# Fitting an antibody to a bacterial toxin

How can one binder satisfy both an oily helical surface and the polar strands and loops beside it? That is the problem at this site on a toxin from Gammaproteobacteria, where isoleucine and aromatic rings lie near lysine, serine and histidine.

Target sequence: MRFNVSREALEDLRAIGRYTQKIWGAAQRRKYLNGLDERFRFLATNPLISPLRAEFSPPVRIHHHDSHLIVYLVEDTHITIIRVLHGSMDIEAHLDN

Starting antibody Fv: VH: QVQLVESGGGLIQPGGSLRLSCAVSGFTVDDVAMTWVRQAPGKGLEWVSVIFTDGDTDYADSVVGRFTISRDNSKNTLYLQMNSLRAEDTAVYYCASPDPDRPPAGAFAYWGQGTLVTVSS VL: DIQMTQSPSTLSASVGDRVTITCRASQSISSWLAWYQQKPGKAPKLLIYDASKLQSGVPSRFSGSGSGTEFTLTISSLQPDDFATYYCQQTYDPTPITFGQGTKVDIK

Computed backbone of the complex, before any changes:
């Protein structure tokens, strides 16, 4: 299965990259963003590894990776990365839009 | 093991200048953004300045135009040049950094012991 | 600029008490918040990062919670070593770096 990245998740990744490069430089930014890309490929291959969170609309799956939460949907032929959120706590605030 | 050690504090008259140093061990001074934070006696923590990995800098409004942050990679040292010192600049000055190996956790994992600057007639 | 406001400014507590300190941001900072402990004459020590993650070497009686604009630091059972001043800091904006004004935890 392949993955797609939503507009909102692309903006999340851009913000992560800018922040990481500013504080840690380009090499660490590249390493971290490559790690996220590898995790997206892993989720595409293992789409059901994270439990479905039915309290959200639509229901989503949430996968922890380092300091980020990967919020995704499982669709017929692919997964869609909806958001990449900082920390472990802010899911409701970022999903309701 | 990471260690940050500040030096260069002391007693100075208003209008004077001092240069603070922060010797860095355990990582290279340009591996991560380096920050100065100060604390006036009996008061809270106040950000002073940051130098980012790309060499870009920023300053608190209270010190901009008077203080200059810099680093010297060959000595693995962060500096704060303080000019036109005022009584309000009296504080313990700390250098601090995030963990250089834990992006994106930007909290300050490492702090020096601080160096006291006293600006008094 | 993101303003950080702590409450209370001071509290008195006994060993064994559950202590809760609140930090409020002037705008949403997601979960980008740190907590520090500082004892007199010492540098601040990182306790919590990313609002809820425990820094290595910090006792498990410390915990953090919250997101958006309101955050709490909780000490589940206060120990003699925990009498100190506590600061929150937003890590959302790289500059300006802003701290709460501090909360002093005194012995009752």
């Amino acid at each position: 299965m392949r993955f797609n990245v939503s507009r909102e998740a692309l903006e999340d990744l851009r913000a992560i990259g800018r922040y990481t490069q500013k504080i840690w430089g380009a090499a660490q930014r590249r390493k971290y963003l490559n790690g996220l890309d590898e995790r997206f490929r892993f989720l595409a291959t293992n789409p059901l590894i994270s439990p479905l969170r039915a309290e959200f609309s639509p229901p989503v799956r949430i996968h922890h990776h380092d300091s980020h939460l990967i919020v995704y949907l499982v669709e017929d032929t692919h997964i869609t990365i909806i958001r990449v959120l900082h920390g472990s706590m802010d899911i409701e605030a970022h999903l309701d839009n | 093991q990471v260690q940050l050690v500040e030096s260069g504090g002391g007693l100075i008259q208003p209008g004077g200048s001092l240069r603070l140093s922060c010797a860095v061990s355990g990582f290279t001074v340009d591996d991560v953004a380096m920050t100065w934070v100060r604390q006036a006696p009996g008061k809270g923590l106040e950000w002073v300045s940051v130098i980012f990995t790309d060499g870009d800098t920023d300053y608190a409004d209270s010190v901009v135009g008077r203080f200059t942050i810099s680093r010297d990679n060959s000595k693995n040292t962060l500096y704060l040049q303080m000019n036109s010192l005022r009584a309000e600049d009296t504080a313990v000055y700390y250098c601090a950094s995030p963990d250089p190996d834990r992006p994106p956790a930007g909290a300050f994992a490492y702090w020096g012991q601080g160096t006291l600057v006293t600006v008094s007639s | 600029d993101i303003q950080m406001t702590q409450s209370p400014s001071t509290l008195s507590a006994s060993v064994g008490d559950r202590v809760t300190i609140t930090c409020r941001a002037s705008q949403s900072i997601s979960s980008w918040l740190a907590w520090y402990q500082q004892k007199p004459g010492k540098a601040p020590k990182l306790l919590i990062y990313d609002a809820s993650k425990l820094q290595s070497g910090v006792p498990s009686r410390f915990s953090g919670s919250g997101s958006g604009t309101e955050f709490t630091l909780t000490i589940s059972s206060l120990q003699p070593d925990d009498f100190a001043t506590y600061y929150c800091q937003q890590t959302y904006d790289p500059t300006p770096i802003t701290f709460g004004q501090g909360t002093k935890v005194d012995i009752k």

All structures and outcomes here are computed, with binding judged from predicted complexes rather than measured. Binder residues are marked HC (heavy chain) or LC (light chain) and numbered sequentially along each chain; unmarked residues are the target's. Each mutant is compared with the baseline, the best design so far.

## Around Ser67 and His86

Problem: Is LC D50S predicted to harm or help the complex?

Solution: Harm it. In CDR-L2, LC Asp50 hydrogen-bonds to Ser67 and His86. Serine is shorter and uncharged and may not bridge them, though the mutant yields no reliable structure to check.

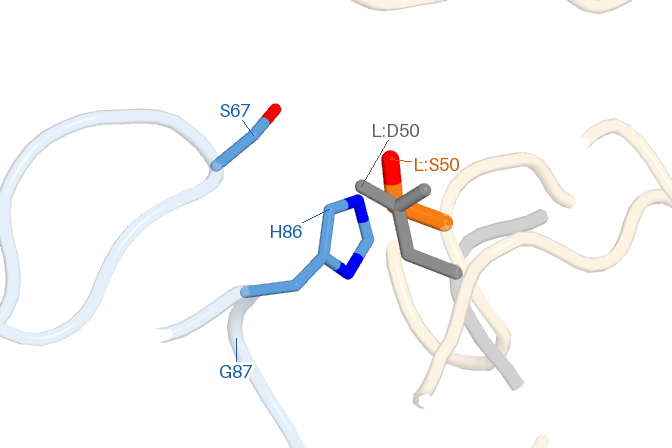
LC D50S near Ser67, His86 and Gly87, with the old side chain gray, the new one orange and target residues blue. These views use one predicted model apiece and draw its polar contacts as dashes; the description keeps to bonds found in a majority of the models.

Problem: True or false: with HC P104I/LC D50N, predicted binding falls below the baseline.

Solution: True, by a wide margin. HC Pro104, in CDR-H3, rests against Tyr32 and Ser67. Isoleucine removes its rigid ring while asparagine removes the charge at LC 50. The placement becomes uncertain, and either mutation could be responsible.

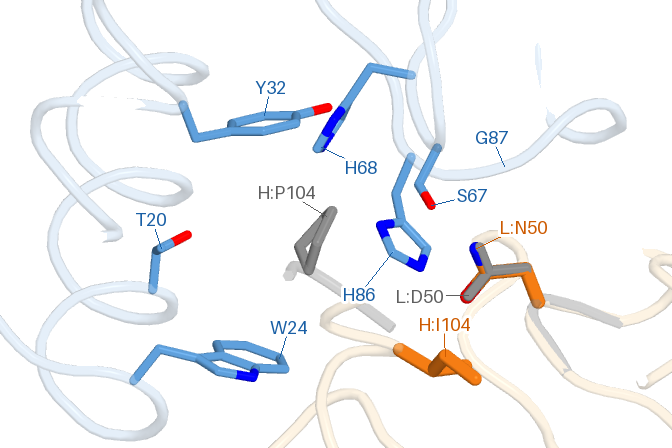
HC P104I/LC D50N laid onto the baseline pose, near Tyr32, Ser67 and His86.

Problem: What is the predicted effect of HC P104L/LC W32Y on binding?

Solution: Negative, strongly so. The proline goes again, along with LC Trp32 of CDR-L1, which touches Tyr19 and hydrogen-bonds to His86. No dependable pose emerges, and the two effects cannot be separated.

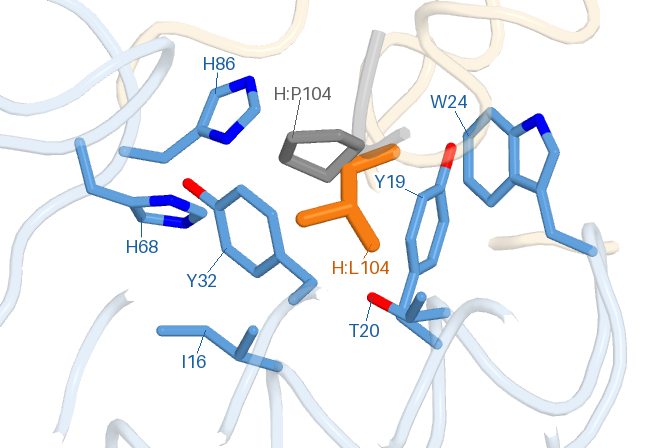
HC P104L laid onto the baseline pose, near Tyr19, Trp24 and Tyr32.

## The heavy-chain loops beside Trp24

Problem: Does HC P100D harm or help the modelled complex?

Solution: It harms it badly. HC Pro100, in CDR-H3, only grazes Trp24 and Gln28, so lost contacts explain little, and the mutant has no trustworthy pose. Another negative charge in an aspartate-rich loop may be unwelcome.

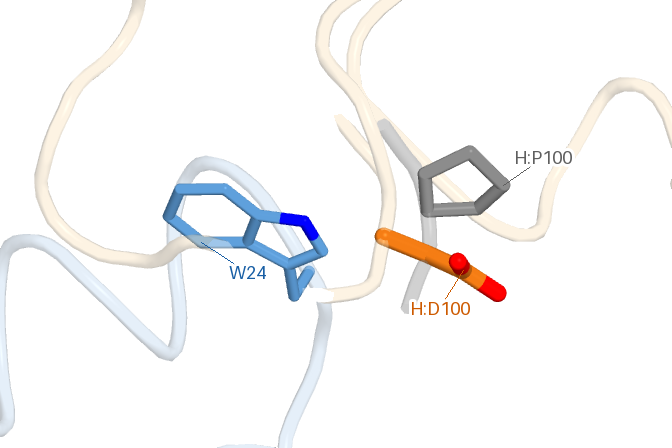
HC P100D laid onto the baseline pose, beside Trp24.

Problem: True or false: HC T53L/LC W32L is expected to bind less well than the baseline.

Solution: True, much less well. HC Thr53, in CDR-H2, hydrogen-bonds to the backbone of Gln21, Lys22 and Gly25 and lies against Trp24 and Gly25. Leucine may crowd this turn, but LC Trp32 also changes and no reliable pose settles the cause.

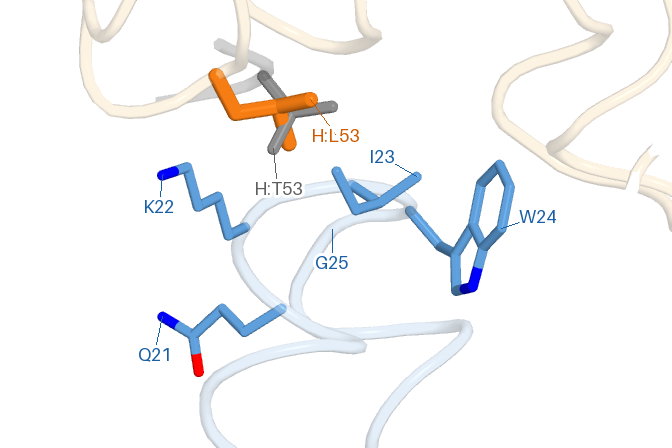
HC T53L beside target residues Gln21 through Gly25.

Problem: What does HC T53I alone do to predicted binding?

Solution: It weakens it. Isoleucine keeps threonine's branching but is larger and nonpolar. The pose is uncertain, though a side chain this close to the target backbone plausibly has little room to grow.

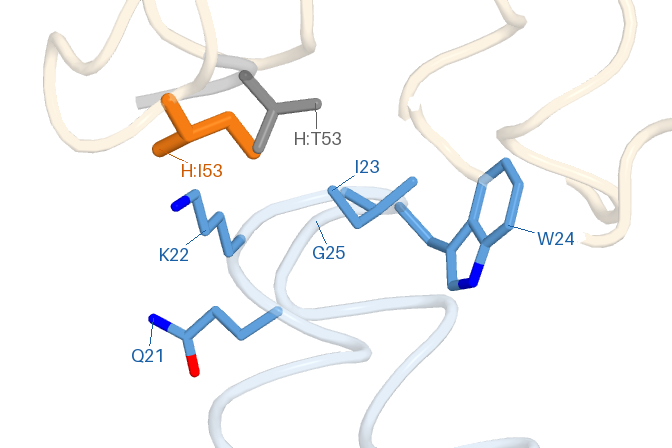
HC T53I beside target residues Gln21 through Gly25.

Problem: Is HC P100V harmful or helpful in the prediction?

Solution: Neither; roughly neutral. HC Val100 gains a backbone hydrogen bond to Gln28, while other contacts come and go. Proline seems dispensable here, which suggests that aspartate itself was the earlier trouble. The baseline stays.

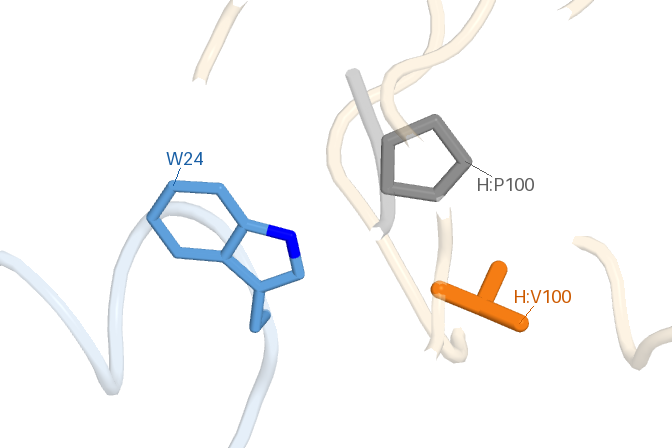
HC P100V beside Trp24.

Problem: True or false: with HC D99S/A105S, the model no longer binds as well as the baseline.

Solution: False; predicted binding improves, and both CDR-H3 mutations carry forward. HC Ser99 keeps the backbone hydrogen bond to Trp24 while shedding a charge. HC Ala105 scarcely reached Trp24, whereas serine's hydroxyl can bond to Ser67. HC Asp54 also gains a salt bridge to Lys22. Neither mutation can be credited alone.

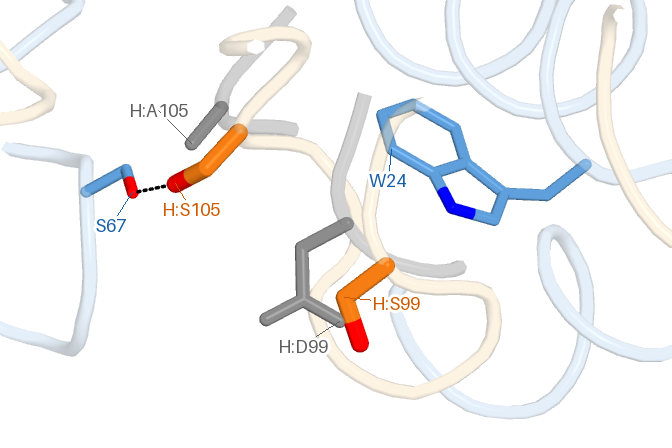
HC D99S/A105S with Trp24 and Ser67.

## CDR-L1 and the heavy-chain loops

Problem: How does LC S30T affect predicted binding?

Solution: Neutral. LC Ser30 brushes His86, while threonine, with its extra methyl, touches Met89. This peripheral contact apparently adds little, and the baseline stays.

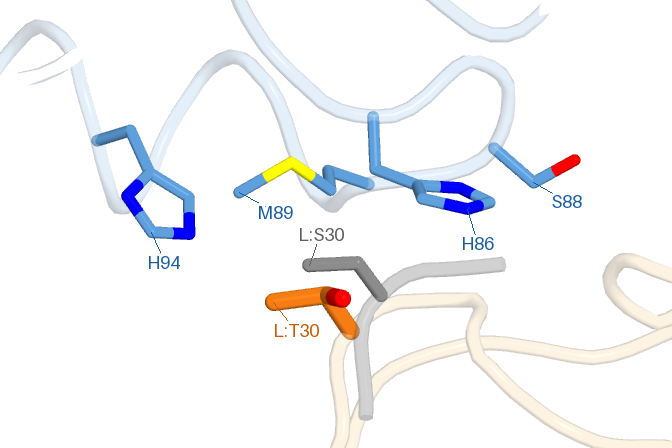
LC S30T near His86, Ser88 and Met89.

Problem: Is HC S99L expected to harm or help?

Solution: Neither, so serine stays. The hydrogen bond to Trp24 uses the binder's backbone and survives, as it did before. HC Pro103 gains contact with Thr20, while HC Ser105 loses its bond to Ser67, suggesting that this bond is not essential.

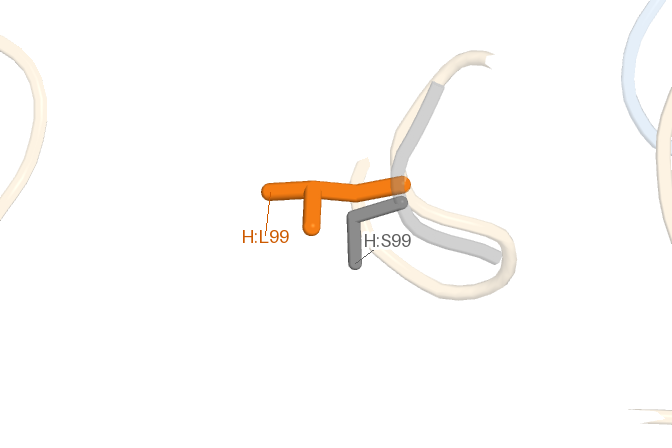
HC S99L, with no target residue close enough to be drawn.

Problem: True or false: HC F52Y/LC S31K lowers predicted binding.

Solution: True. In CDR-H2, HC Tyr52 covers Lys22 and Ile23 as phenylalanine did. LC Lys31 abandons serine's contacts with His86 and Gly87 and reaches Ser67 and the Asp66 backbone, where LC Lys53 loses its hydrogen bond. HC Ser105 also lets go of Ser67. The lysines may compete, but neither mutation is tested alone.

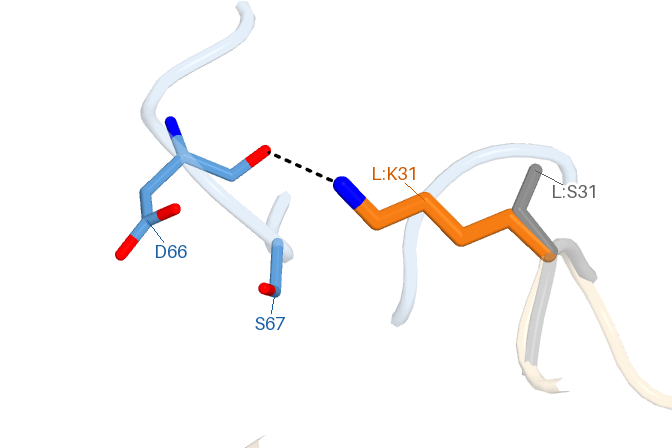
LC S31K near Asp66 and Ser67, with the baseline binder laid onto the mutant's pose.

Problem: What is the computed effect of HC T53V on binding?

Solution: Positive, making this the new baseline. Valine gives up threonine's hydrogen bonds to the Gln21 and Lys22 backbone but still sits against Trp24 and Gly25. It matches threonine in size, whereas isoleucine is larger, so a compact fit seems to matter more than the hydroxyl.

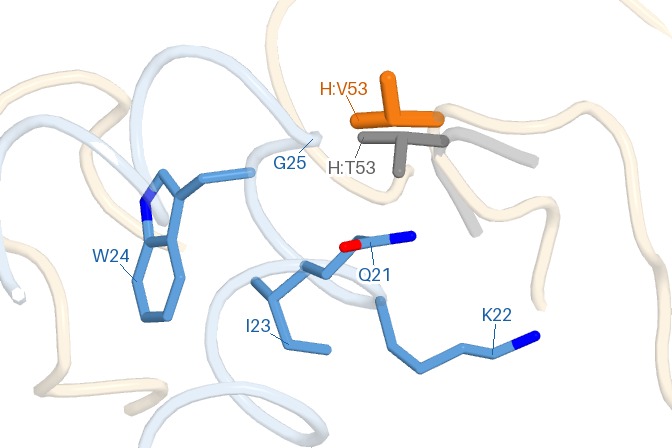
HC T53V beside target residues Gln21 through Gly25.

## CDR-H3 and CDR-L2

Problem: Is HC P104K predicted to be harmful or helpful?

Solution: Very harmful. HC Pro104 nestles against Tyr32, Ser67 and His68, and lysine leaves no credible pose. Every mutant lacking this proline fares badly, which suggests that its compact ring both fits the spot and shapes the loop.

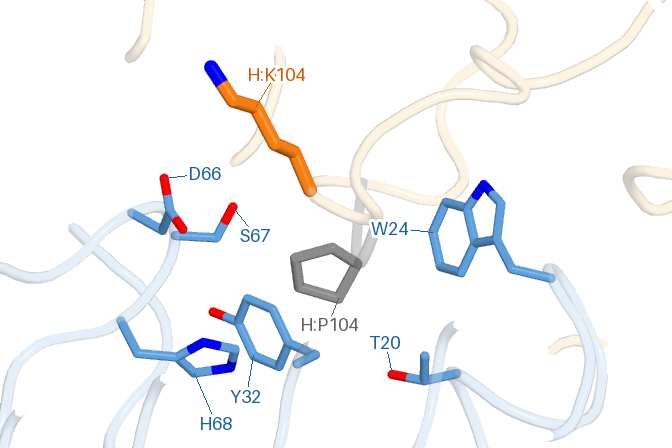
HC P104K near Tyr32, Ser67 and His68.

Problem: True or false: with HC G106W, the modelled complex is weaker than the baseline.

Solution: True. HC Gly106 hardly meets Tyr19 and Trp24. Tryptophan reaches Ile23, but LC Lys53 loses a hydrogen bond to Ser67. The bulk may strain the loop or displace the light chain.

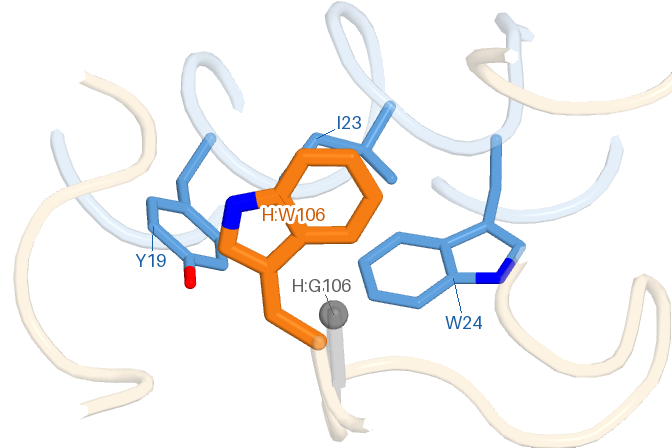
HC G106W near Tyr19, Ile23 and Trp24.

Problem: What should LC D50Y do to binding, by the prediction?

Solution: Weaken it. Tyrosine touches Ser67 and His86 and makes a backbone hydrogen bond to Ser88, but aspartate's bond to Ser67 disappears. LC Lys53 also releases Asp66 and Ser67. Since serine fares worse too, the carboxylate may organize this polar patch.

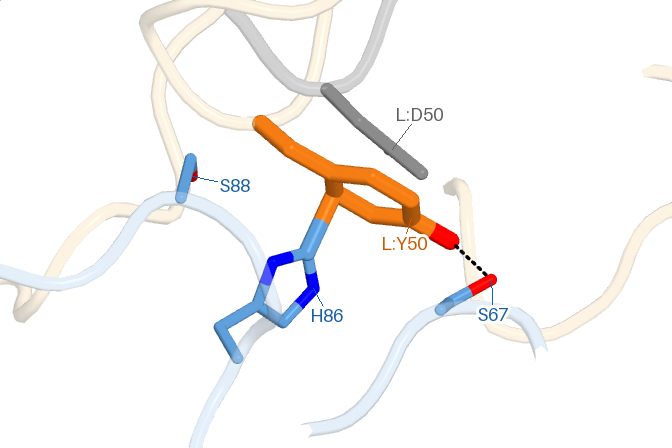
LC D50Y near Ser67, His86 and Ser88.

## The CDR1 loops

Problem: Does LC W32Q harm or help predicted binding?

Solution: It helps greatly and becomes the baseline. Glutamine lies against His86, as tryptophan did. LC Ser31 gains a hydrogen bond to His86, HC Pro104 reaches Tyr19 and LC Pro94 reaches Ile23, although HC Phe52 leaves Ile23 and LC Lys53 leaves Ser67. A slimmer, polar side chain may let its neighbors settle closer.

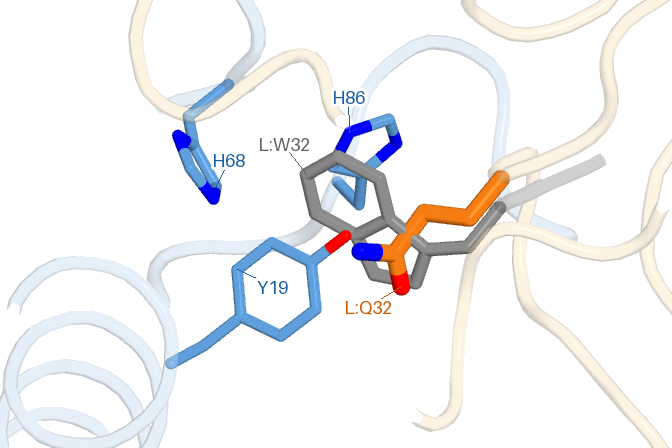
LC W32Q near Tyr19, His68 and His86.

Problem: True or false: LC S31I is predicted to bind less well than the baseline.

Solution: True. LC Ser31 hydrogen-bonds to His86 and the Ser88 backbone. Isoleucine covers His86, Gly87 and Ser88 but has no hydroxyl, and LC Asp50 loses touch with His86. Extra nonpolar contact seems a poor exchange here.

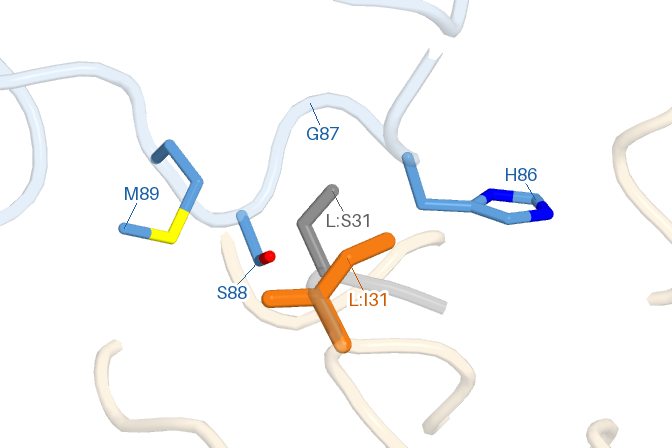
LC S31I near His86, Gly87 and Ser88.

Problem: What is the predicted effect of HC V32Y?

Solution: Negative. HC Val32, in CDR-H1, fits against Ile23 and Trp24; tyrosine keeps only Trp24. HC Pro98 picks up Ile23, but LC Pro94 loses it. The ring is probably too large for this spot.

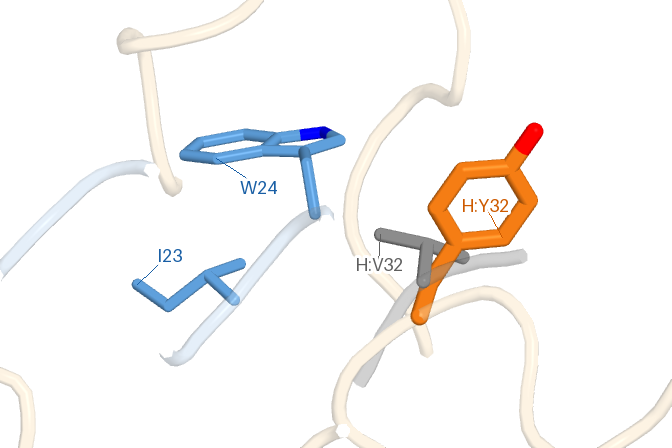
HC V32Y beside Ile23 and Trp24.

## What this target wants

The best design carries HC T53V/D99S/A105S and LC W32Q. Its interface is modelled with confidence, and it is predicted to bind far better than the start.

Final sequence: VH: QVQLVESGGGLIQPGGSLRLSCAVSGFTVDDVAMTWVRQAPGKGLEWVSVIFVDGDTDYADSVVGRFTISRDNSKNTLYLQMNSLRAEDTAVYYCASPSPDRPPSGAFAYWGQGTLVTVSS VL: DIQMTQSPSTLSASVGDRVTITCRASQSISSQLAWYQQKPGKAPKLLIYDASKLQSGVPSRFSGSGSGTEFTLTISSLQPDDFATYYCQQTYDPTPITFGQGTKVDIK

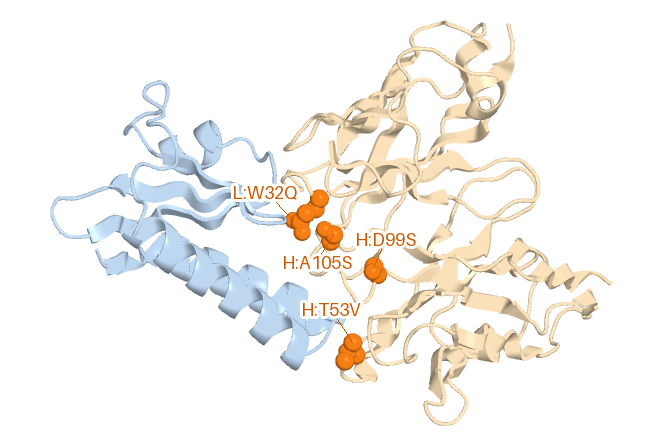
The whole final complex, with the target pale blue, the binder pale orange and side chains changed from the start as orange spheres.

Around Ile23 and Trp24, the predictions favor compact nonpolar side chains, notably HC Val32 and HC Val53, with backbone hydrogen bonds from HC Ala33 and HC Ser99. HC Phe52, HC Asp54 and HC Asp56 meet Lys22, and HC Pro104 is worth keeping against Tyr19, Tyr32 and Ser67.

Around Ser67 and His86, they favor modest polar side chains: LC Ser31, LC Gln32 and LC Asp50, joined by HC Ser105, which was introduced only together with HC Ser99.

LC 30 and HC 99 tolerate some change, as does HC 100, though not to aspartate. The predictions disfavor added bulk at HC 32, 53 and 106, lysine at HC 104, and trading the hydrogen bonds of LC 31 or LC 50 for more packing.